The binder covered a broad, largely hydrophobic face of a cupin domain-containing protein from Vibrio. Most of this surface was formed by β-strands, with a short helix and several loops at its margins. The binder, an 88-residue minibinder, laid five strands of its own across it.

Target sequence: MNHKFHQEKAPTQPIGETELNIGSIELADVAFLKNIDVNRLKLALNEVRIAPNGVVPLHSHNERPAIMFVVQGEITEYNSNVNEPKKHKAPSVAVEFNDVEHWWKNEGDEEVVIYSAMLV

Starting binder sequence: MASVEEEVSTKGGIIKAKVEIELADDDDDDDGLRIVVTIEYNKDNKAAKITLEIRDPDNDEVVRKDYLLGKPPSDRIAKFLLALLKLL

Here is the predicted structure of the unmutated complex.
């Protein structure tokens, strides 16, 4: 349905989604990064699990780059800048680093597993 | 401002992927942030090794953290601990 592509219908709350922080590197602790104010940033690793019909709500990666490894299942991305949803099937990677708003849905029958590294 | 390199492959039930990104705060500066993230994921047992790296853009210095997920304890360590417990 075309409304799946429009932001006014995008979900704002998670459904069937868990996000587990595995660990991080604090950029302030990296000695050779002396010319950048990195006191407010870290590189965080998270495990994201999305049940069938689960939803990752509307968000963007404005100034918060993310690397995603889809290792199980297939997740559908709804993005305000494109007319059709994009599917990410394991094994795949995606790199997100712009201000485009998007949300994600597991439209398949198996749990989606994503490992995400993000500057936060 | 950003460069991205990506690799993904599957071999014998193992997913291997690597992403390298370089982010520059200023266009004129070599003090950008270089990040490398790798994963090895075993589809059969759901075990993963994930490496976060921050690399010095000017030389070979690296800050690295490795994460082992879903793997059983090392066989050597597990066998040692079991042997110790049997002596009690």
């Amino acid at each position: 349905m075309n409304h799946k592509f429009h932001q006014e219908k995008a979900p704002t709350q998670p459904i069937g989604e868990t996000e587990l922080n595995i660990g991080s590197i604090e950029l302030a602790d990296v000695a050779f990064l002396k010319n950048i104010d990195v006191n407010r940033l870290k590189l965080a690793l998270n495990e994201v699990r999305i049940a069938p019909n689960g939803v990752v709500p509307l968000h963007s990666h404005n100034e918060r780059p993310a690397i995603m490894f889809v290792v199980q299942g297939e997740i559908t991305e709804y993005n305000s800048n494109v007319n059709e949803p994009k599917k990410h099937k394991a094994p795949s990677v995606a790199v997100e680093f712009n201000d485009v708003e998007h949300w994600w849905k597991n439209e398949g029958d198996e749990e989606v597993v994503i490992y995400s590294a993000m500057l936060v | 401002m950003a460069s991205v390199e990506e690799e993904v492959s599957t071999k014998g039930g193992i997913i291997k992927a690597k992403v390298e990104i370089e982010l520059a705060d200023d266009d004129d500066d070599d003090d950008g942030l270089r990040i490398v993230v790798t994963i090895e994921y075993n589809k059969d047992n759901k075990a993963a090794k994930i490496t976060l790296e921050i690399r010095d853009p000017d030389n070979d210095e690296v800050v690295r953290k490795d994460y082992l997920l879903g793997k059983p304890p090392s066989d050597r360590i597990a066998k040692f601990l079991l042997a110790l417990l049997k002596l009690l």

All structures and shifts in binding described here came from computation, not measurement. Each variant was compared with the parent sequence, meaning the best design up to that point.

## Variant 1: L52F

The binder with L52F was predicted to bind the target far less avidly than the parent sequence. L52, on the binder's fourth strand, had rested against target L43 and L45, whereas the variant could not be placed reliably. Phenylalanine is also hydrophobic, so its larger, rigid ring was the likely difficulty.

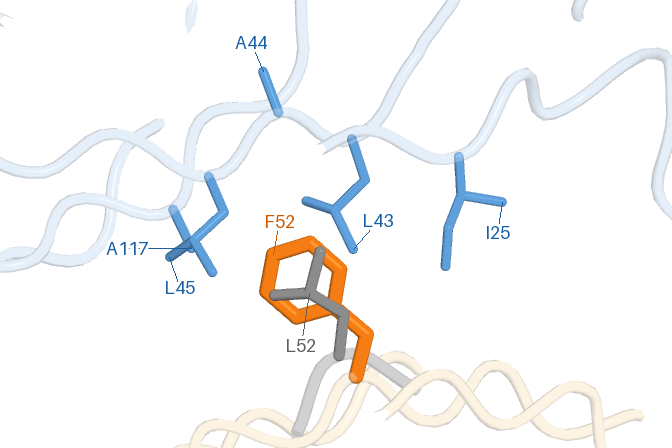
L52F near target I25, L43 and L45, with the old side chain gray, the new one orange and target residues blue. Only one of the repeated predictions is pictured each time, with dashes for its possible hydrogen bonds; a bond that most other predictions lack is treated as absent in the text.

## Variant 2: L33F/Y41L/K46S/I50N

L33F/Y41L/K46S/I50N was computed to be strongly unfavorable for binding. In the parent, binder L33 met target L33 and L119, Y41 met target V71 and Y115, K46 hydrogen-bonded to target Q72, and I50 covered target L45 and Y115. No dependable complex emerged. Asparagine may have been too polar for position 50, but its effect was not isolated.

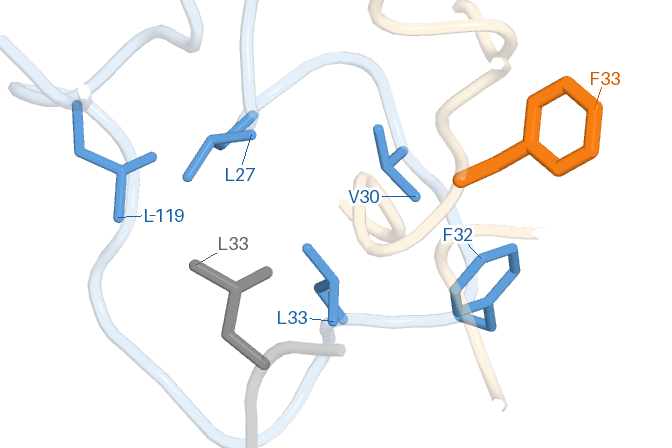
L33F, overlaid on the parent's pose, near target F32, L33 and L119.

## Variant 3: I15L

I15L left predicted binding about the same and was not retained. Isoleucine had touched target V71 and P91, while leucine kept only P91. Other contacts shifted, with binder T10 replacing V8 against target P91, so gains and losses may have roughly balanced.

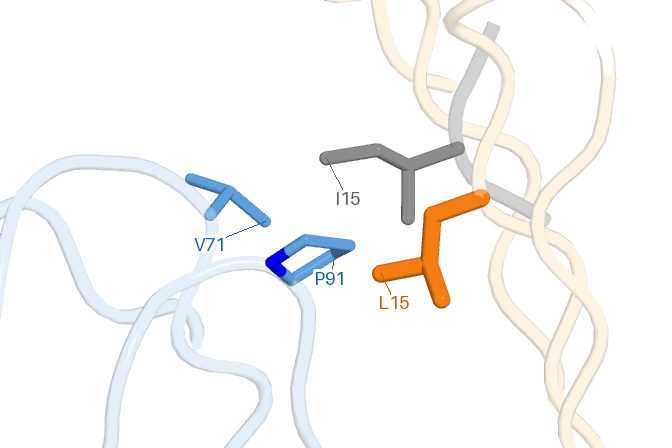
I15L beside target V71 and P91.

## Variant 4: A17L/Y41V/K46N/I50W

With A17L/Y41V/K46N/I50W, the binder was expected to hold the target much more weakly than the parent sequence did. A17 had faced target F69, K46 had bonded to target Q72, and Y41 and I50 had both contacted target Y115. The variant had no credible pose. Shrinking one neighbor of that tyrosine while enlarging another could have spoiled the fit.

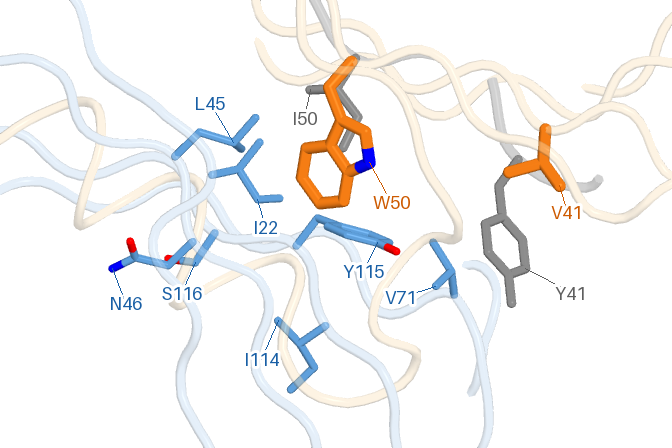
Y41V and I50W, overlaid on the parent's pose, near target L45, V71 and Y115.

## Variant 5: A2M/A17L/L33P/K65I

The modelled effect of A2M/A17L/L33P/K65I was unfavorable. M2 still touched target F97, and L17 extended from target F69 to P91 and V93. However, P33 traded target L119 for I36, and I65 stayed against target I25 but lost lysine's hydrogen bond to the target S24 backbone. These losses, perhaps with proline's poor fit in a strand, may have outweighed the added packing.

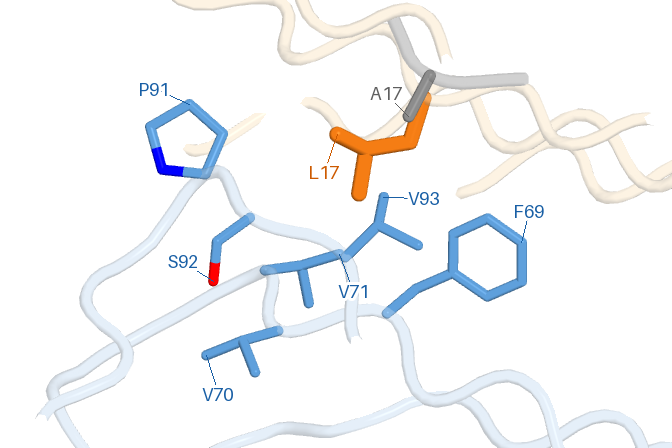
A17L near target F69, P91 and V93.

## Variant 6: R55N

R55N gave a worse predicted binder. Both side chains only grazed target F32, so the direct contacts did not explain the result. Contacts disappeared elsewhere, including that of binder I54 with target L27, suggesting an indirect effect.

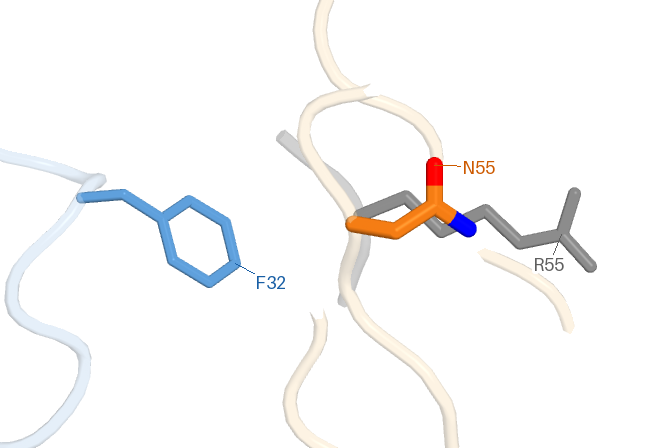
R55N beside target F32.

## Variant 7: I35Y/Y41S/E61I/Y67I

The binder carrying I35Y/Y41S/E61I/Y67I was predicted to bind far less tightly than the parent sequence. I35 had contacted target L43 and L119, Y41 target V71 and Y115, and E61 target F32. Binder Y67 had lain across target I22, G23 and L45 and hydrogen-bonded to the S24 backbone. With no reliable complex, the loss could not be assigned to any one change.

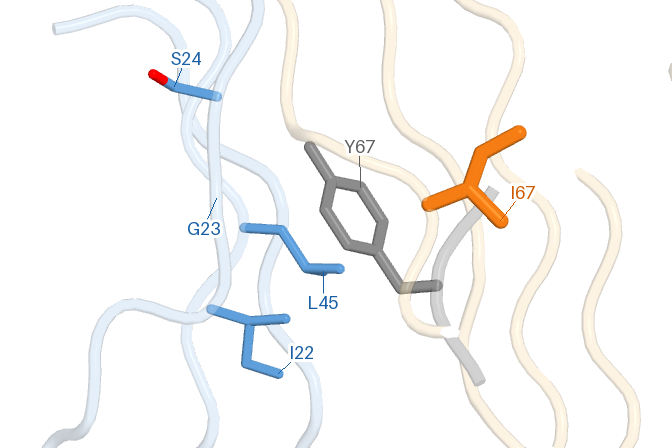
Y67I, overlaid on the parent's pose, near target I22, G23, S24 and L45.

## Variant 8: A17V

A17V was strongly unfavorable for predicted binding. Alanine, on the second strand, had touched target F69, but valine met target V93 instead, and binder E6 and V8 lost contacts on the first strand. Leucine here had preserved the F69 contact in variant 5, so valine's branching near the backbone may have mattered more than its size.

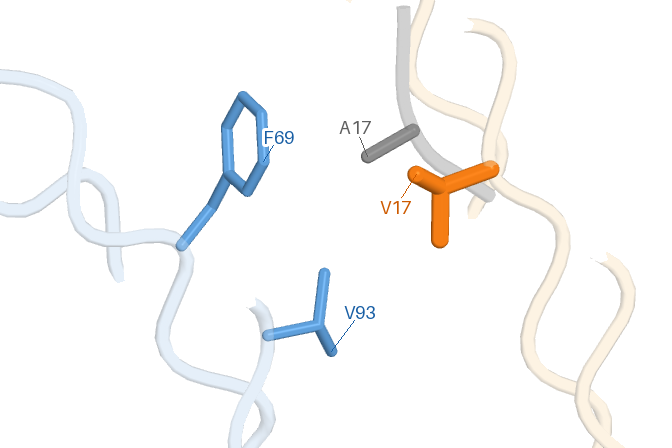
A17V beside target F69 and V93.

## Variant 9: L69F

L69F produced a much poorer binder in the prediction. This loop leucine had bridged target I22 and Y115, whereas phenylalanine reached only I22. Binder E6 and V8 also lost contacts, so the ring may have altered how the whole sheet sat.

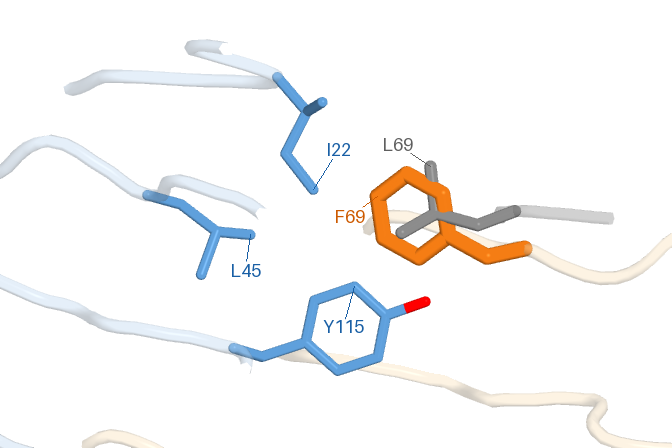
L69F near target I22, L45 and Y115.

## Variant 10: L23V/Y41F/L52I/E61A

The L23V/Y41F/L52I/E61A binder was expected to bind much less avidly than the parent sequence. The original residues had spanned the target face, from P65 and F32 to L43, L45, V71 and Y115, and the variant found no convincing placement. Most of these changes were conservative, hinting that exact shape mattered, although the loss of glutamate could also have contributed.

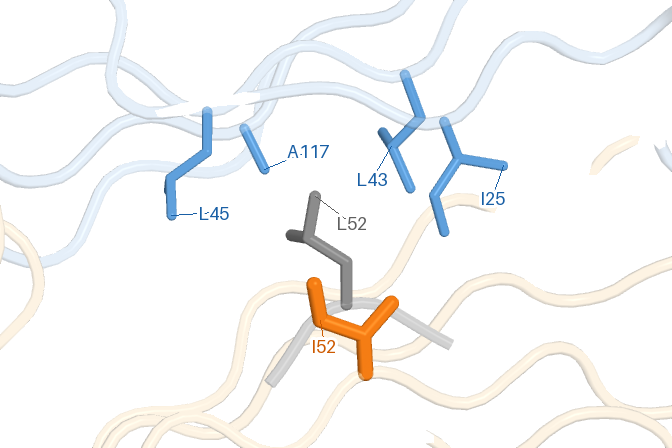
L52I, overlaid on the parent's pose, near target I25, L43 and L45.

## Variant 11: K18I/L23I/K46M/I50T

K18I/L23I/K46M/I50T was modelled as highly unfavorable. K18 had scarcely reached target F69, but L23 had met target P65, K46 target Q72, and I50 target L45 and Y115. The new pose was too uncertain to interpret. Methionine cannot donate lysine's hydrogen bond and threonine offers less nonpolar surface than isoleucine, either of which might have played a part.

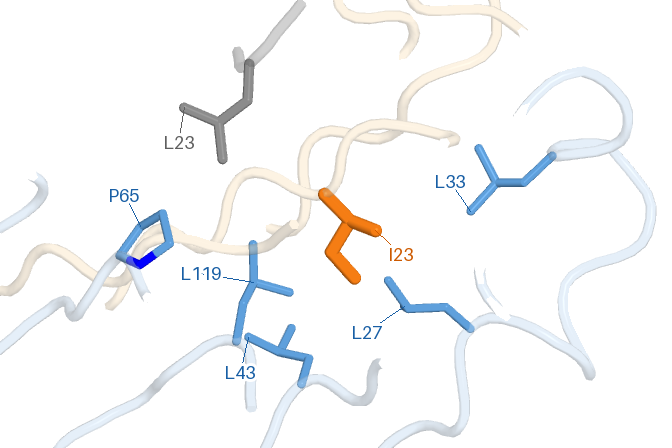
L23I, overlaid on the parent's pose, near target P65 and L119.

## Variant 12: P73R

P73R made a better predicted binder and became the parent sequence. Proline, in the binder's helix, had made no lasting contact with the target. Arginine formed a salt bridge with target E47, although it also approached the positively charged target R49. The attraction apparently outweighed both that repulsion and some lost packing at target V93 and F32.

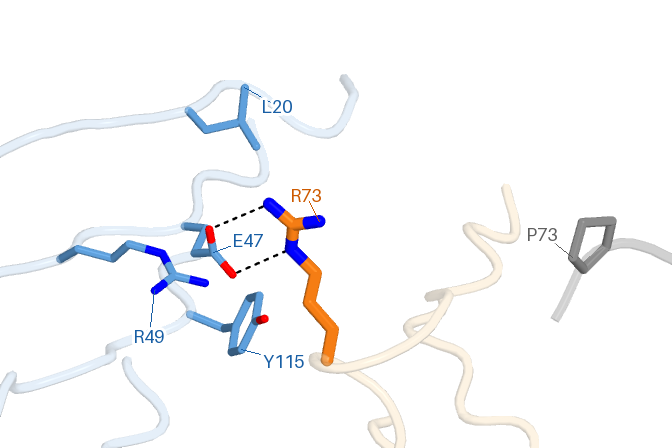
P73R, with the old binder overlaid on the new pose, near target E47, R49 and Y115.

## Variant 13: L52E

With L52E, the binder was predicted to bind far more weakly than the new parent sequence. Leucine's packing against target L43 and L45 gave way to an unreliable pose. Burying a carboxylate among nonpolar side chains strips it of water without supplying a partner, a probable cost here.

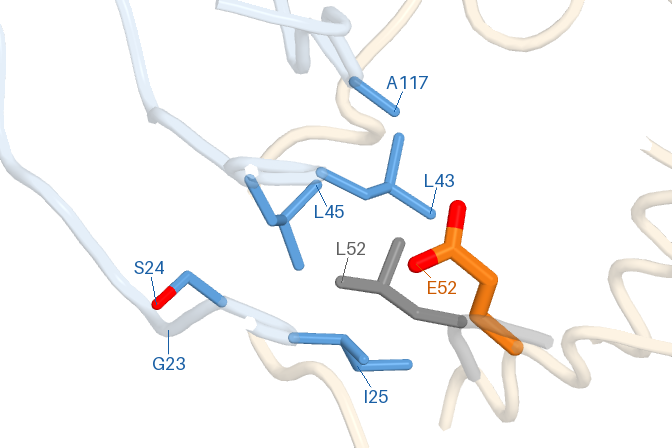
L52E, overlaid on the parent's pose, near target I25, L43 and L45.

## Variant 14: I21L/D25L/L33M/I39P

I21L/D25L/L33M/I39P was computed to be favorable, and these changes joined P73R in the parent sequence. Position 21, which had touched only target I67, now also reached V95 and F97. Loop residue D25 had lacked a stable contact, whereas L25 settled against target I36 and V38. M33 added target F32 to L33 and L119, and P39 kept isoleucine's contact with target F69. Wider hydrophobic coverage plausibly explained the gain, though no single change could be credited.

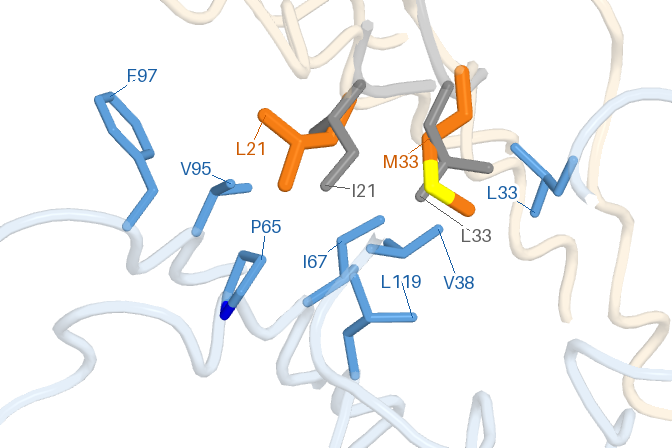
L33M and I21L near target L33, I67, V95, F97 and L119.

## Variant 15: A2L/E6L/D56S/L84K

A2L/E6L/D56S/L84K yielded a far worse predicted binder. L2 and S56 preserved contacts with target F97 and F32, respectively, and L6 engaged target V93, which glutamate had only brushed. In the helix, however, K84 lost leucine's contact with target P91. Binder L25 also parted from target V38, and M33 from target L119. These losses together may have accounted for the decline.

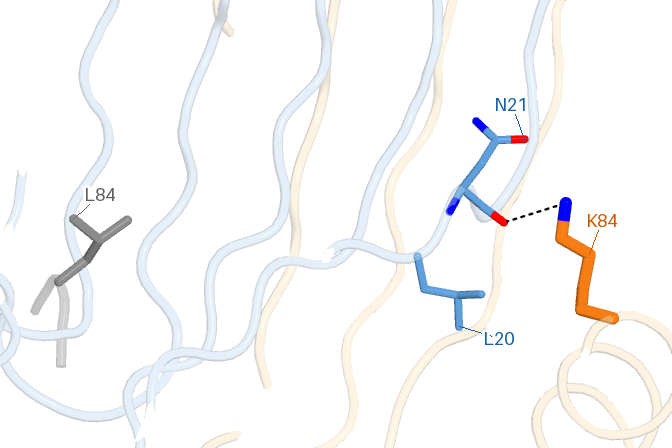
L84K, with the old binder overlaid on the new pose, near target L20 and N21.

## Variant 16: L23W/P39Y/I54M/F80S

The binder with L23W/P39Y/I54M/F80S was expected to bind far less avidly than the parent sequence. L23 had met target P65, P39 target F69, and I54 target I25, V30, F32 and L43. Helix residue F80 had covered target F69, V70, V71 and P91. No trustworthy complex remained. Serine probably could not replace that ring, but crowding by the new aromatic residues was also possible.

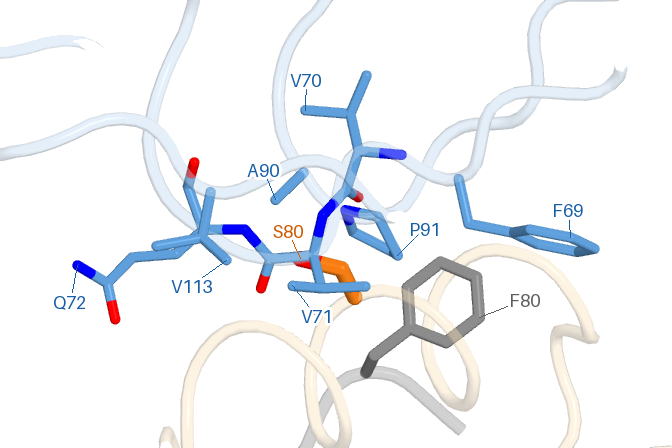
F80S, overlaid on the parent's pose, near target F69, V70, V71 and P91.

## Variant 17: L52E

L52E, repeated in the current parent sequence, was strongly unfavorable for modelled binding. Here leucine had contacted target I25 as well as L43 and L45, and glutamate again left no reliable placement. The site still appeared unable to accommodate a charge.

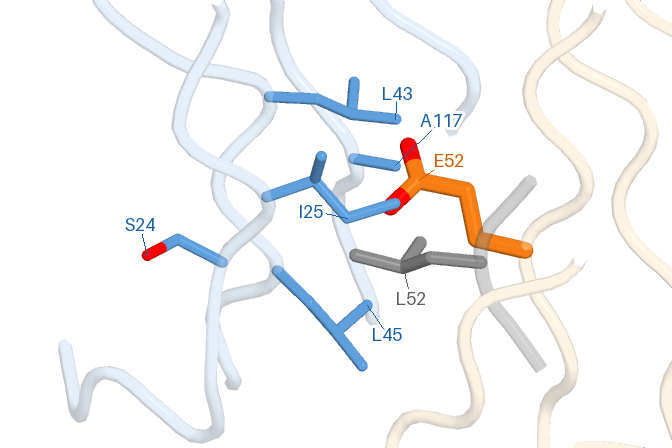
L52E, overlaid on the parent's pose, near target I25, L43, L45 and A117.

## The resulting design

The best design was variant 14, which carried I21L/D25L/L33M/I39P/P73R. It was predicted to bind far better than the starting sequence, and its interface was modelled with confidence.

Final binder sequence: MASVEEEVSTKGGIIKAKVELELALDDDDDDGMRIVVTPEYNKDNKAAKITLEIRDPDNDEVVRKDYLLGKPRSDRIAKFLLALLKLL

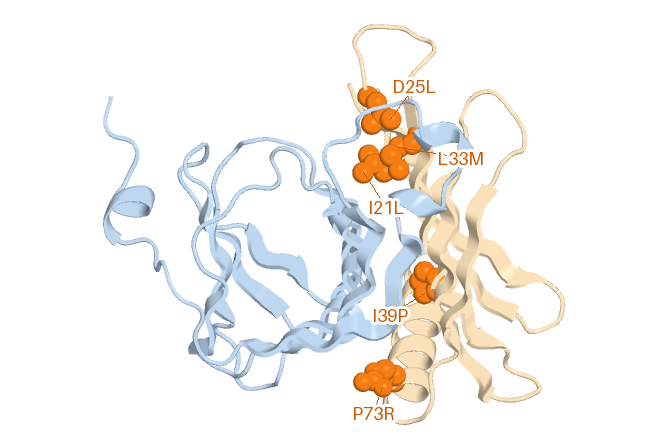
The final complex, with the target pale blue, the binder pale orange and side chains that differ from the start as orange spheres.

The predictions favored a closely fitted aliphatic face on the binder's sheet. V19, L21 and V37 covered the region around target I67 and F69, while I35, I50, L52 and I54 covered that around target L43 and L45. Binder K65 and Y67 added hydrogen bonds to the target S24 backbone, and the helix placed aromatic F80 and aliphatic L84 against target P91. The predicted gains came from arginine at position 73, which paired with target E47 as binder R76 also did, and from a group of changes that included flexible nonpolar side chains at positions 21, 25 and 33.

The predictions also favored keeping leucine at binder position 52, avoiding both an aromatic ring and a negative charge. In the starting sequence, they disfavored valine at 17, asparagine at 55 and phenylalanine at 69. Polar replacements at 50, 80 and 84 looked unpromising too, although these were tested only alongside other changes.